# Refining a nanobody against an AsnC family regulator

The target, an AsnC family transcriptional regulator from Rhizobium fredii: MKPIFVQLQCAPGRTYEVADEIYRKEIVSEMYSTSGDYDLLLKIYVEEGQDIGKFINDNIASVPGISRSLTTLTFNAF

The starting binder, a nanobody: QVQLVETGGGLVQAGGSLRLSCAASGNIFSFNSMGWYRQAPGKQRELVAAIYNNGRTKYADSVQGRFTISRDNAKNAVYLQMNSLTPEDTAVYFCNALSWDRRTGILISDYWGQGTQVTVSS

Folding the sequences together gives this model.
């Protein structure tokens, strides 16, 4: 399994409800609130061969209150 | 300190109904959300239903249309009406409540009840 990282920009005042809903899906290894252009950083482990686009659409993009998302795939840990 | 207490589990025949209740006791504060999870032997725990402060609800696909979650905010209580039960619904059902610190974005509480057994016979 390899991690992917997802950054979420949330509608004003809605970061906690977005975080709560994603937390309940029990799919996230780590979740952080962040400064800057994004409000949340998620670390998610995915299985080899998993359709990451479908996974994100089904579990993340469907959550109300998300304005923007950015998914970062990983290749190697140093 | 908060304790979550589930009631309403038991044995029921297929096609029957049960109503689960979960109430918070102790130092009671408003939670951001409350929900029901279930775990059958040898399976991963799964979210069954959740209800949020704004009244929005979410359901697992397998229970959509058969189960209804509701909340009494004054009592910090959550209910699960379970209709048209099938043997596949047999599991331990857990109540869960979450709260977040709005100032820091940190998860304050992730409370779980001890669970209540639901058994659906054919």
């Amino acid at each position: 399994m390899k991690p992917i990282f997802v950054q979420l920009q949330c509608a004003p005042g809605r970061t906690y409800e977005v975080a709560d809903e994603i937390y309940r899906k029990e799919i996230v290894s780590e979740m952080y609130s962040t400064s800057g252009d994004y409000d949340l950083l998620l670390k998610i482990y995915v299985e080899e061969g998993q359709d990451i686009g479908k996974f994100i659409n089904d579990n993340i993009a469907s959550v109300p209150g998300i304005s923007r998302s950015l998914t970062t795939l990983t290749f190697n840990a140093f | 300190q908060v304790q979550l207490v589930e009631t309403g589990g038991g044995l029921v025949q297929a096609g029957g109904s049960l109503r689960l209740s979960c109430a918070a006791s102790g130092n009671i504060f408003s939670f951001n959300s409350m929900g029901w999870y279930r775990q059958a032997p040898g399976k991963q725990r799964e979210l069954v239903a959740a209800i949020y402060n704004n009244g929005r609800t979410k359901y697992a696909d397998s229970v959509q249309g058969r189960f209804t979650i509701s909340r009494d905010n004054a009592k910090n209580a959550v209910y699960l009406q379970m209709n048209s039960l099938t043997p596949e619904d047999t599991a331990v059902y857990f109540c869960n409540a979450l709260s977040w610190d709005r100032r820091t974005g940190i998860l304050i509480s992730d409370y779980w009840g001890q669970g209540t057994q639901v058994t659906v016979s054919s």

The site centres on a target helix that presents the acids Asp20 and Glu21, the aromatic rings of Tyr16 and Tyr23, and the positively charged Arg24, with Glu26 in the following loop. The nanobody meets it with its three binding loops, CDR1, CDR2 and CDR3, and with framework residues Tyr37, Arg45 and Leu47. Its numbering is sequential and follows no antibody scheme.

All structures and binding effects described here are computed, not measured. Every substitution is in the binder, and each mutant is made from and compared with the best design so far.

## Mutant 1

Changing serine 33 to glycine, tyrosine 52 to phenylalanine and arginine 103 to aspartate is predicted to weaken binding. In CDR1, Ser33 hydrogen-bonds to the target's Asp20 and Arg24, while Tyr52 in CDR2 lies against its Asp20 and Glu21. Arg103 has no steady partner. The mutant cannot be placed reliably, but removing two hydroxyl groups from such a polar patch is a plausible cost.

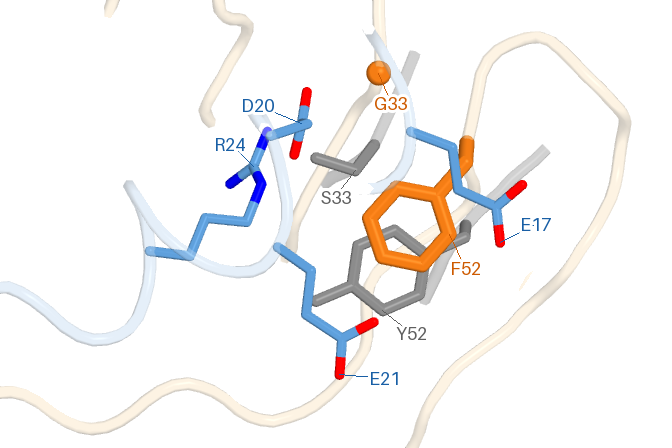
Tyrosine 52 to phenylalanine and serine 33 to glycine near the target's Asp20, Glu21 and Arg24, with old side chains gray, new ones orange and target residues blue. Each close-up shows one of several predicted models, with close polar atoms joined by dashes; some don't hold up in repeat predictions, and the text doesn't count them.

## Mutant 2

With tyrosine 52 to arginine, tryptophan 100 to isoleucine and aspartate 110 to glutamate, the binder's predicted hold is much weaker. In CDR3, Trp100 covers the target's Tyr16, Ala19, Asp20 and Tyr23 and hydrogen-bonds to Asp20, while Asp110 hydrogen-bonds to target Tyr23. Isoleucine lacks both the broad ring and its hydrogen-bond donor, although the mutant's uncertain pose leaves the cause open.

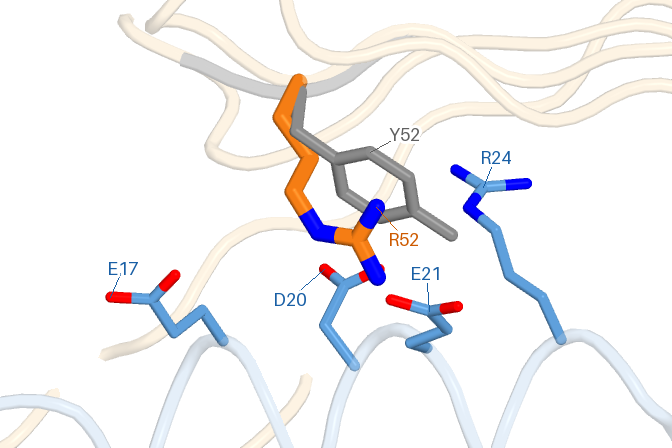
Tyrosine 52 to arginine, overlaid on the earlier pose, near the target's Asp20, Glu21 and Arg24.

## Mutant 3

Methionine 34 to leucine with tryptophan 100 to tyrosine likely makes a looser binder, by prediction. Either residue at 34 only grazes the target's Arg24. Tyr100 still reaches target Tyr16 but gives up the packing on Ala19, Asp20 and Tyr23 and the hydrogen bond to Asp20. An aromatic ring alone appears insufficient.

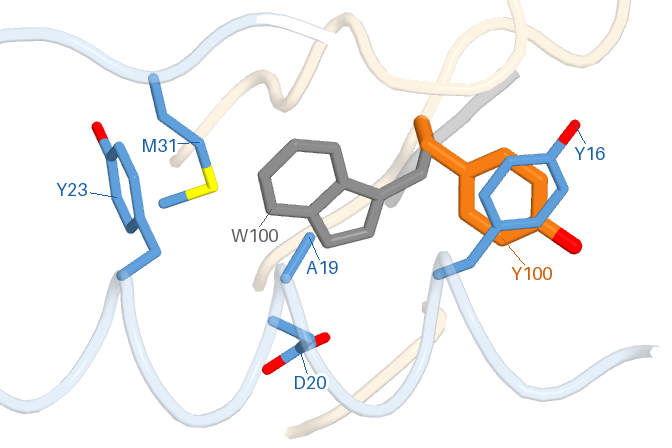
Tryptophan 100 to tyrosine beside the target's Tyr16, Ala19, Asp20 and Tyr23.

## Mutant 4

The mutant with tyrosine 52 to arginine and tryptophan 100 to leucine looks, in the model, like a far worse binder. No dependable complex emerges. Leucine is hydrophobic but cannot reproduce tryptophan's flat surface or its bond to target Asp20. Since both Arg52 mutants so far also lack Trp100, they say little about arginine itself.

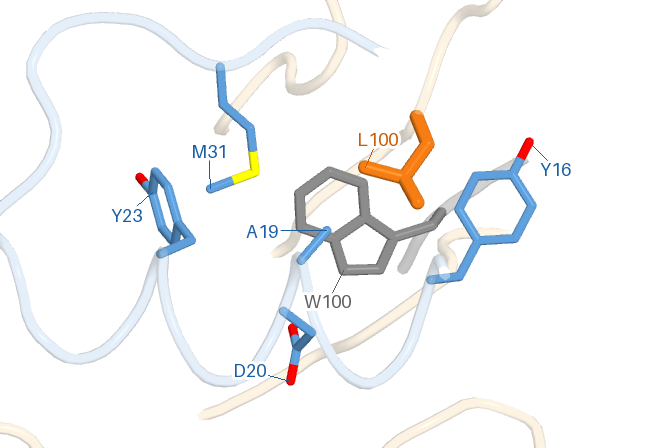
Tryptophan 100 to leucine beside the target's Tyr16, Ala19, Asp20 and Tyr23.

## Mutant 5

Per the model, glycine 35 to histidine with leucine 98 to arginine probably lowers affinity. Leu98 in CDR3 rests on the target's Tyr23 and Arg24, and Gly35 just reaches that arginine. The new arrangement is unresolved, but Arg98 could repel target Arg24, and histidine may crowd it.

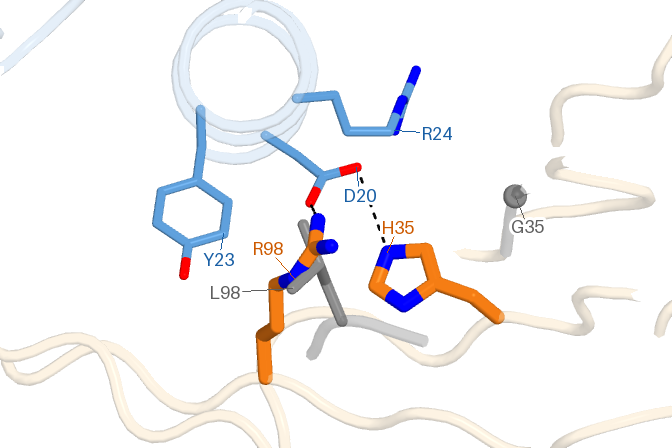
Leucine 98 to arginine and glycine 35 to histidine near the target's Tyr23 and Arg24.

## Mutant 6

The computed outcome of phenylalanine 29 to serine, tryptophan 100 to glycine and aspartate 110 to glycine is a loss of binding. Phe29 makes no lasting contact, but the glycines remove two side chains that meet the target's Tyr23. Lost packing, lost hydrogen bonds and a floppier CDR3 could all explain why no clear pose results.

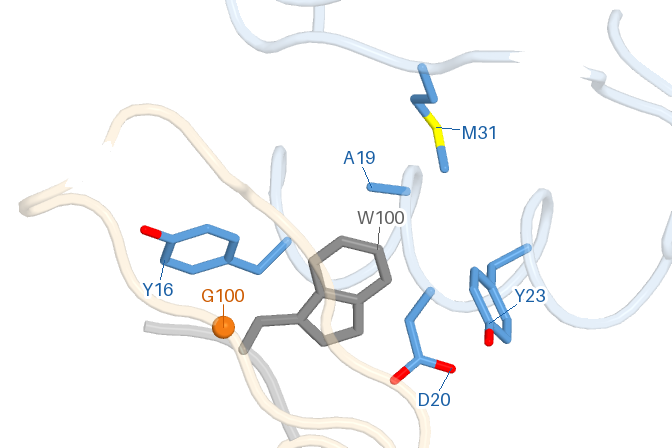
Tryptophan 100 to glycine beside the target's Tyr16, Ala19, Asp20 and Tyr23.

## Mutant 7

Changing lysine 58 to asparagine and asparagine 96 to aspartate is predicted to strengthen binding. Lys58 in CDR2 forms a salt bridge with the target's Glu21 but sits near its like-charged Lys25. Neutral Asn58 hydrogen-bonds to Glu21 without that repulsion. In CDR3, Asp96 turns a hydrogen bond with target Arg24 into a salt bridge. Either change could contribute, and both are carried forward.

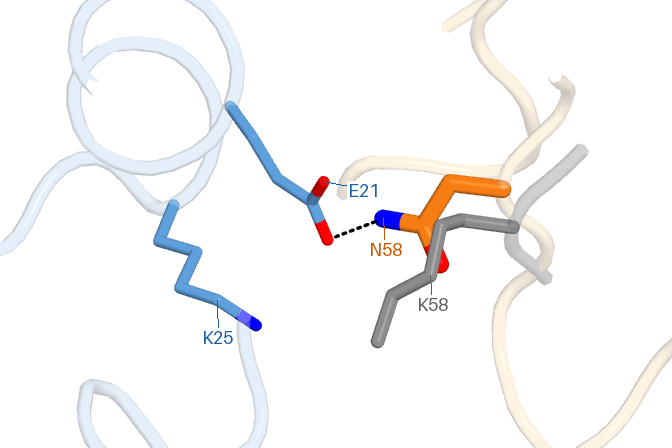
Lysine 58 to asparagine near the target's Glu21 and Lys25.

## Mutant 8

With serine 33 to phenylalanine and leucine 98 to tryptophan, the modelled hold is much weaker. Phenylalanine cannot make Ser33's side-chain hydrogen bonds to the target's Asp20 and Arg24. Two large rings may also overfill the space around that arginine, though the mutant has no trustworthy pose to confirm it.

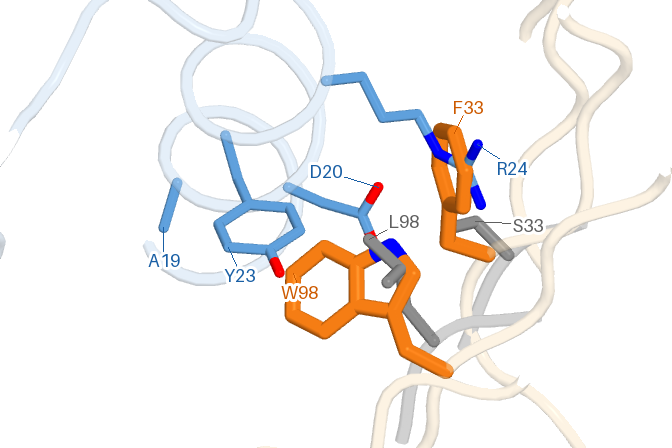
Leucine 98 to tryptophan and serine 33 to phenylalanine, overlaid on the earlier pose, near the target's Asp20, Tyr23 and Arg24.

## Mutant 9

Arginine 56 to tyrosine with aspartate 96 to alanine likely makes a far looser binder, as computed. Arg56 in CDR2 pairs with the target's Glu21 and touches its Pro64, while Asp96 pairs with its Arg24. Neither replacement can form a salt bridge, which may be why the model finds no settled fit.

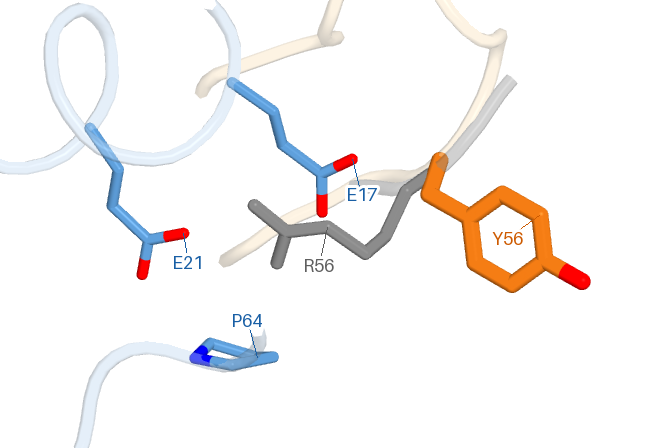
Arginine 56 to tyrosine, overlaid on the earlier pose, near the target's Glu17, Glu21 and Pro64.

## Mutant 10

The mutant with asparagine 54 to tyrosine, alanine 97 to proline and tryptophan 100 to leucine looks like a far worse binder in the prediction. Asn54 and Ala97 merely brush the target's Glu17 and Arg24, respectively. The pose becomes uncertain. Losing Trp100 is again a suspect, and proline may distort the base of CDR3.

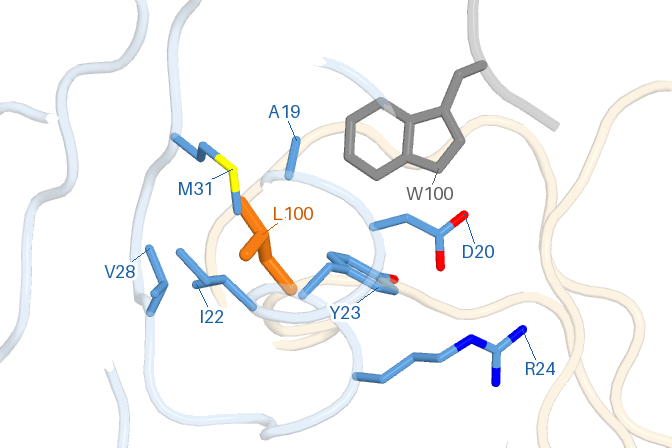
Tryptophan 100 to leucine, overlaid on the earlier pose, near the target's Ala19, Asp20 and Tyr23.

## Mutant 11

Per the model, alanine 97 to threonine with glycine 105 to histidine probably lowers affinity sharply. These CDR3 residues scarcely touch the target, at Arg24 and Tyr16 respectively, and the mutant has no reliable placement. Contacts do not explain the result, although the loop's shape may depend on small residues here.

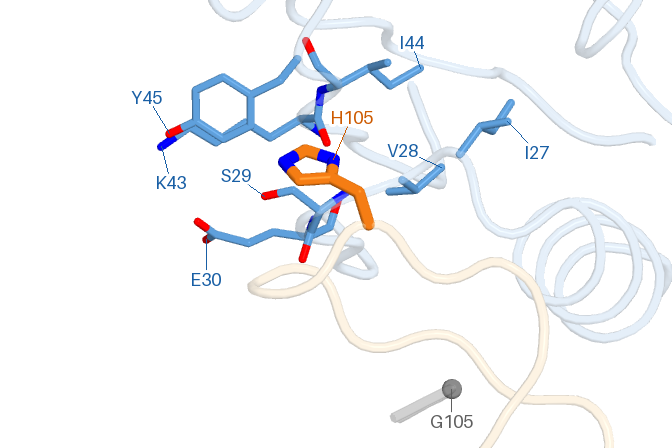
Glycine 105 to histidine, overlaid on the earlier pose, with the target's Ile27 to Glu30 and Lys43 to Tyr45.

## Mutant 12

The predicted outcome of asparagine 32 to lysine, tyrosine 52 to histidine and leucine 98 to aspartate is a large loss of binding. Asn32 skims the target's Asp20, and Tyr52 now lies against its Asp20, Glu21 and Arg24. No convincing complex forms. One possible cause is that aspartate puts a charge where Leu98 supplies nonpolar packing against target Tyr23.

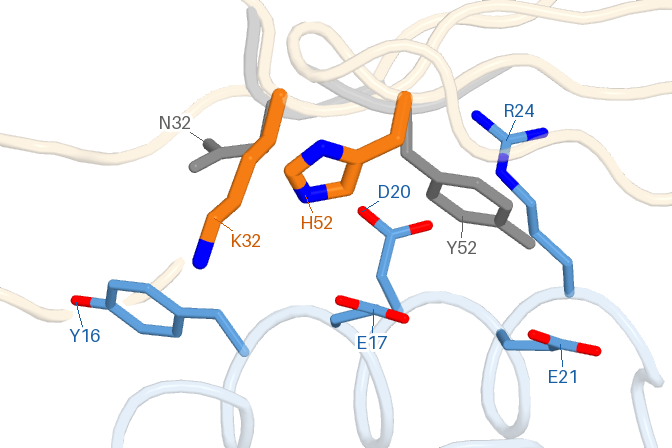
Tyrosine 52 to histidine and asparagine 32 to lysine, overlaid on the earlier pose, near the target's Asp20, Glu21 and Arg24.

## Mutant 13

Changing serine 33 to histidine, tryptophan 100 to histidine and aspartate 101 to isoleucine is predicted to weaken binding greatly. Asp101 has no consistent partner, but Ser33 and Trp100 both hydrogen-bond to the target's Asp20. Histidine can donate such bonds, yet may be too large at 33 and too small at 100. The mutant's geometry is too uncertain to tell.

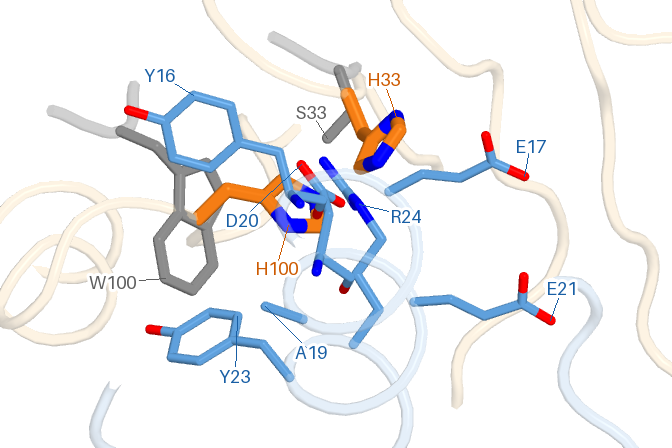
Tryptophan 100 and serine 33 to histidine, overlaid on the earlier pose, near the target's Asp20, Tyr23 and Arg24.

## Mutant 14

With serine 33 to lysine and leucine 98 to phenylalanine, the computed hold is much weaker, and the pose is unresolved. Lysine might suit the target's Asp20, but Ser33 also bonds to its Arg24, which would repel a positive charge. Phenylalanine may fit poorly where leucine meets target Tyr23 and Arg24.

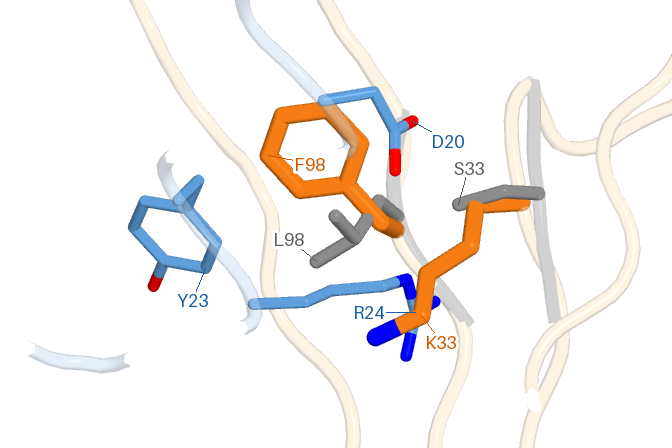
Serine 33 to lysine and leucine 98 to phenylalanine, overlaid on the earlier pose, near the target's Asp20, Tyr23 and Arg24.

## Mutant 15

Alanine 97 to valine, threonine 104 to alanine and aspartate 110 to alanine likely make a far looser binder, according to the model. Thr104's hydrogen bond to the target's own Ser33 involves backbone and might survive, but Ala110 cannot keep aspartate's bond to target Tyr23. Valine also enlarges position 97. With no firm pose, these effects cannot be separated.

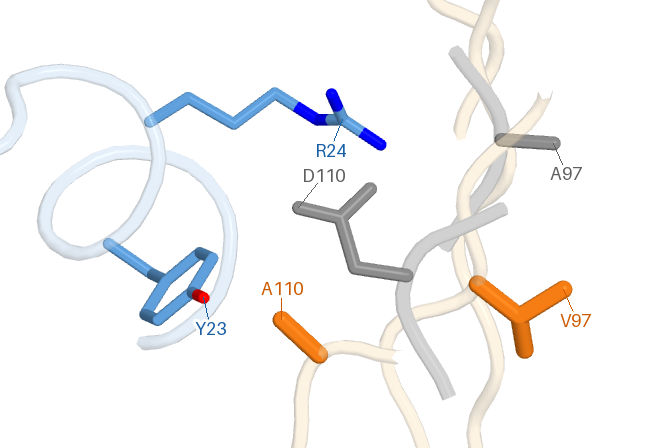
Aspartate 110 to alanine and alanine 97 to valine near the target's Tyr23 and Arg24.

## Mutant 16

The mutant with methionine 34 to lysine, tyrosine 52 to arginine and leucine 98 to isoleucine looks, in the model, like a far better binder. Arg52 trades tyrosine's packing for a salt bridge with the target's Asp20, despite lying near its like-charged Arg24. Ile98 preserves the packing on target Tyr23 and Arg24, and Lys34, like methionine, hardly touches the target.

Elsewhere, binder residues Asn32, Asn58 and Ile106 gain packing on the target's Tyr16, Glu21 and Ser33, respectively. The binder's Ser33 loses its backbone bond to target Arg24, and its Tyr37 leaves target Glu26. The salt bridge is an attractive explanation, though no mutant isolates it. Unlike mutants 2 and 4, this one pairs Arg52 with Trp100. All three substitutions are carried forward.

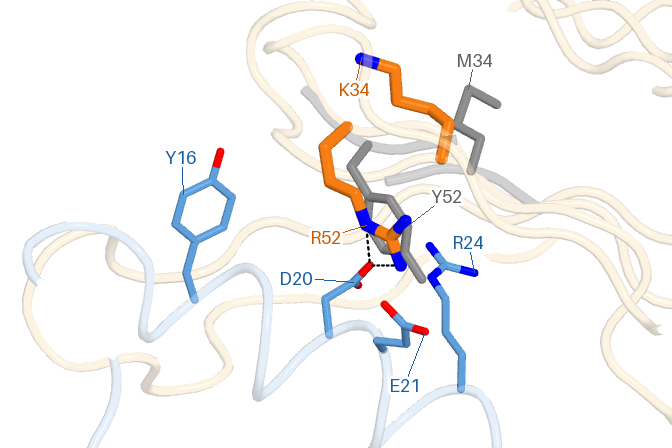
Tyrosine 52 to arginine and methionine 34 to lysine near the target's Tyr16, Asp20, Glu21 and Arg24.

## Mutant 17

Per the model, arginine 102 to glutamine with aspartate 110 to glutamate probably boosts affinity. Gln102 lies on the target's Tyr16 as arginine does, so that contact seems not to need a charge. Asp110 by now only grazes target Tyr23, whereas the longer glutamate packs against it and restores the hydrogen bond. The extra reach may explain the gain, and both substitutions are kept.

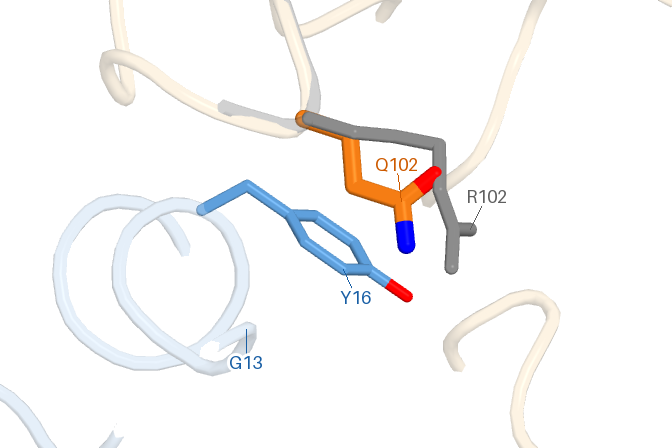
Arginine 102 to glutamine near the target's Gly13 and Tyr16.

## Mutant 18

The computed outcome of isoleucine 98 to aspartate and glycine 105 to tryptophan is a large loss of binding, with no credible pose. Aspartate again replaces nonpolar packing on the target's Tyr23 and Arg24. Gly105 passes lightly by target Thr15, Tyr16 and Ala19, where tryptophan may clash or reshape the loop.

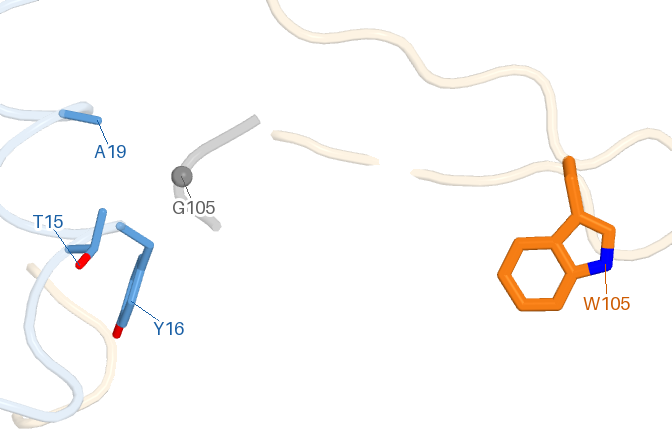
Glycine 105 to tryptophan, overlaid on the earlier pose, near the target's Thr15, Tyr16 and Ala19.

## The final design

The best design overall is mutant 17: QVQLVETGGGLVQAGGSLRLSCAASGNIFSFNSKGWYRQAPGKQRELVAAIRNNGRTNYADSVQGRFTISRDNAKNAVYLQMNSLTPEDTAVYFCDAISWDQRTGILISEYWGQGTQVTVSS

It combines Lys34, Arg52, Asn58, Asp96, Ile98, Gln102 and Glu110. Its interface is modelled with confidence, and it is predicted to bind far better than the starting nanobody.

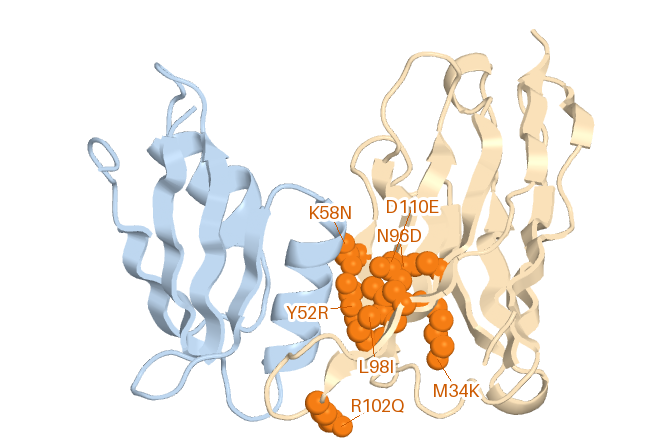
The final complex, with the target pale blue, the binder pale orange and side chains that differ from the start as orange spheres.

## What this target wants from a binder

The predictions favor a nonpolar core surrounded by matched charges. The binder's Trp100 covers the target's Tyr16, Ala19, Asp20 and Tyr23 and hydrogen-bonds to Asp20. Every mutant lacking it fares worse, though it is never changed alone. Position 98 suits leucine or isoleucine against target Tyr23 and Arg24, and position 33 suits a small hydroxyl-bearing residue between target Asp20 and Arg24.

Around this core, the favored binder offers Arg52 to the target's Asp20, Arg56 to its Glu17 and Glu21, Asp96 to its Arg24 and Arg45 to its Glu26. Neutral Asn58 meets target Glu21 without repelling Lys25, and Glu110 is long enough to hydrogen-bond to target Tyr23.

The predictions argue against replacing Trp100 or Ser33 of the binder, placing charged or aromatic side chains at 98, and removing the salt bridges or the acid at 110. They also discourage enlarging Ala97 and Gly105, which may matter more for loop shape than for contact. Because every mutant combines substitutions, these preferences are inferred from the pattern as a whole.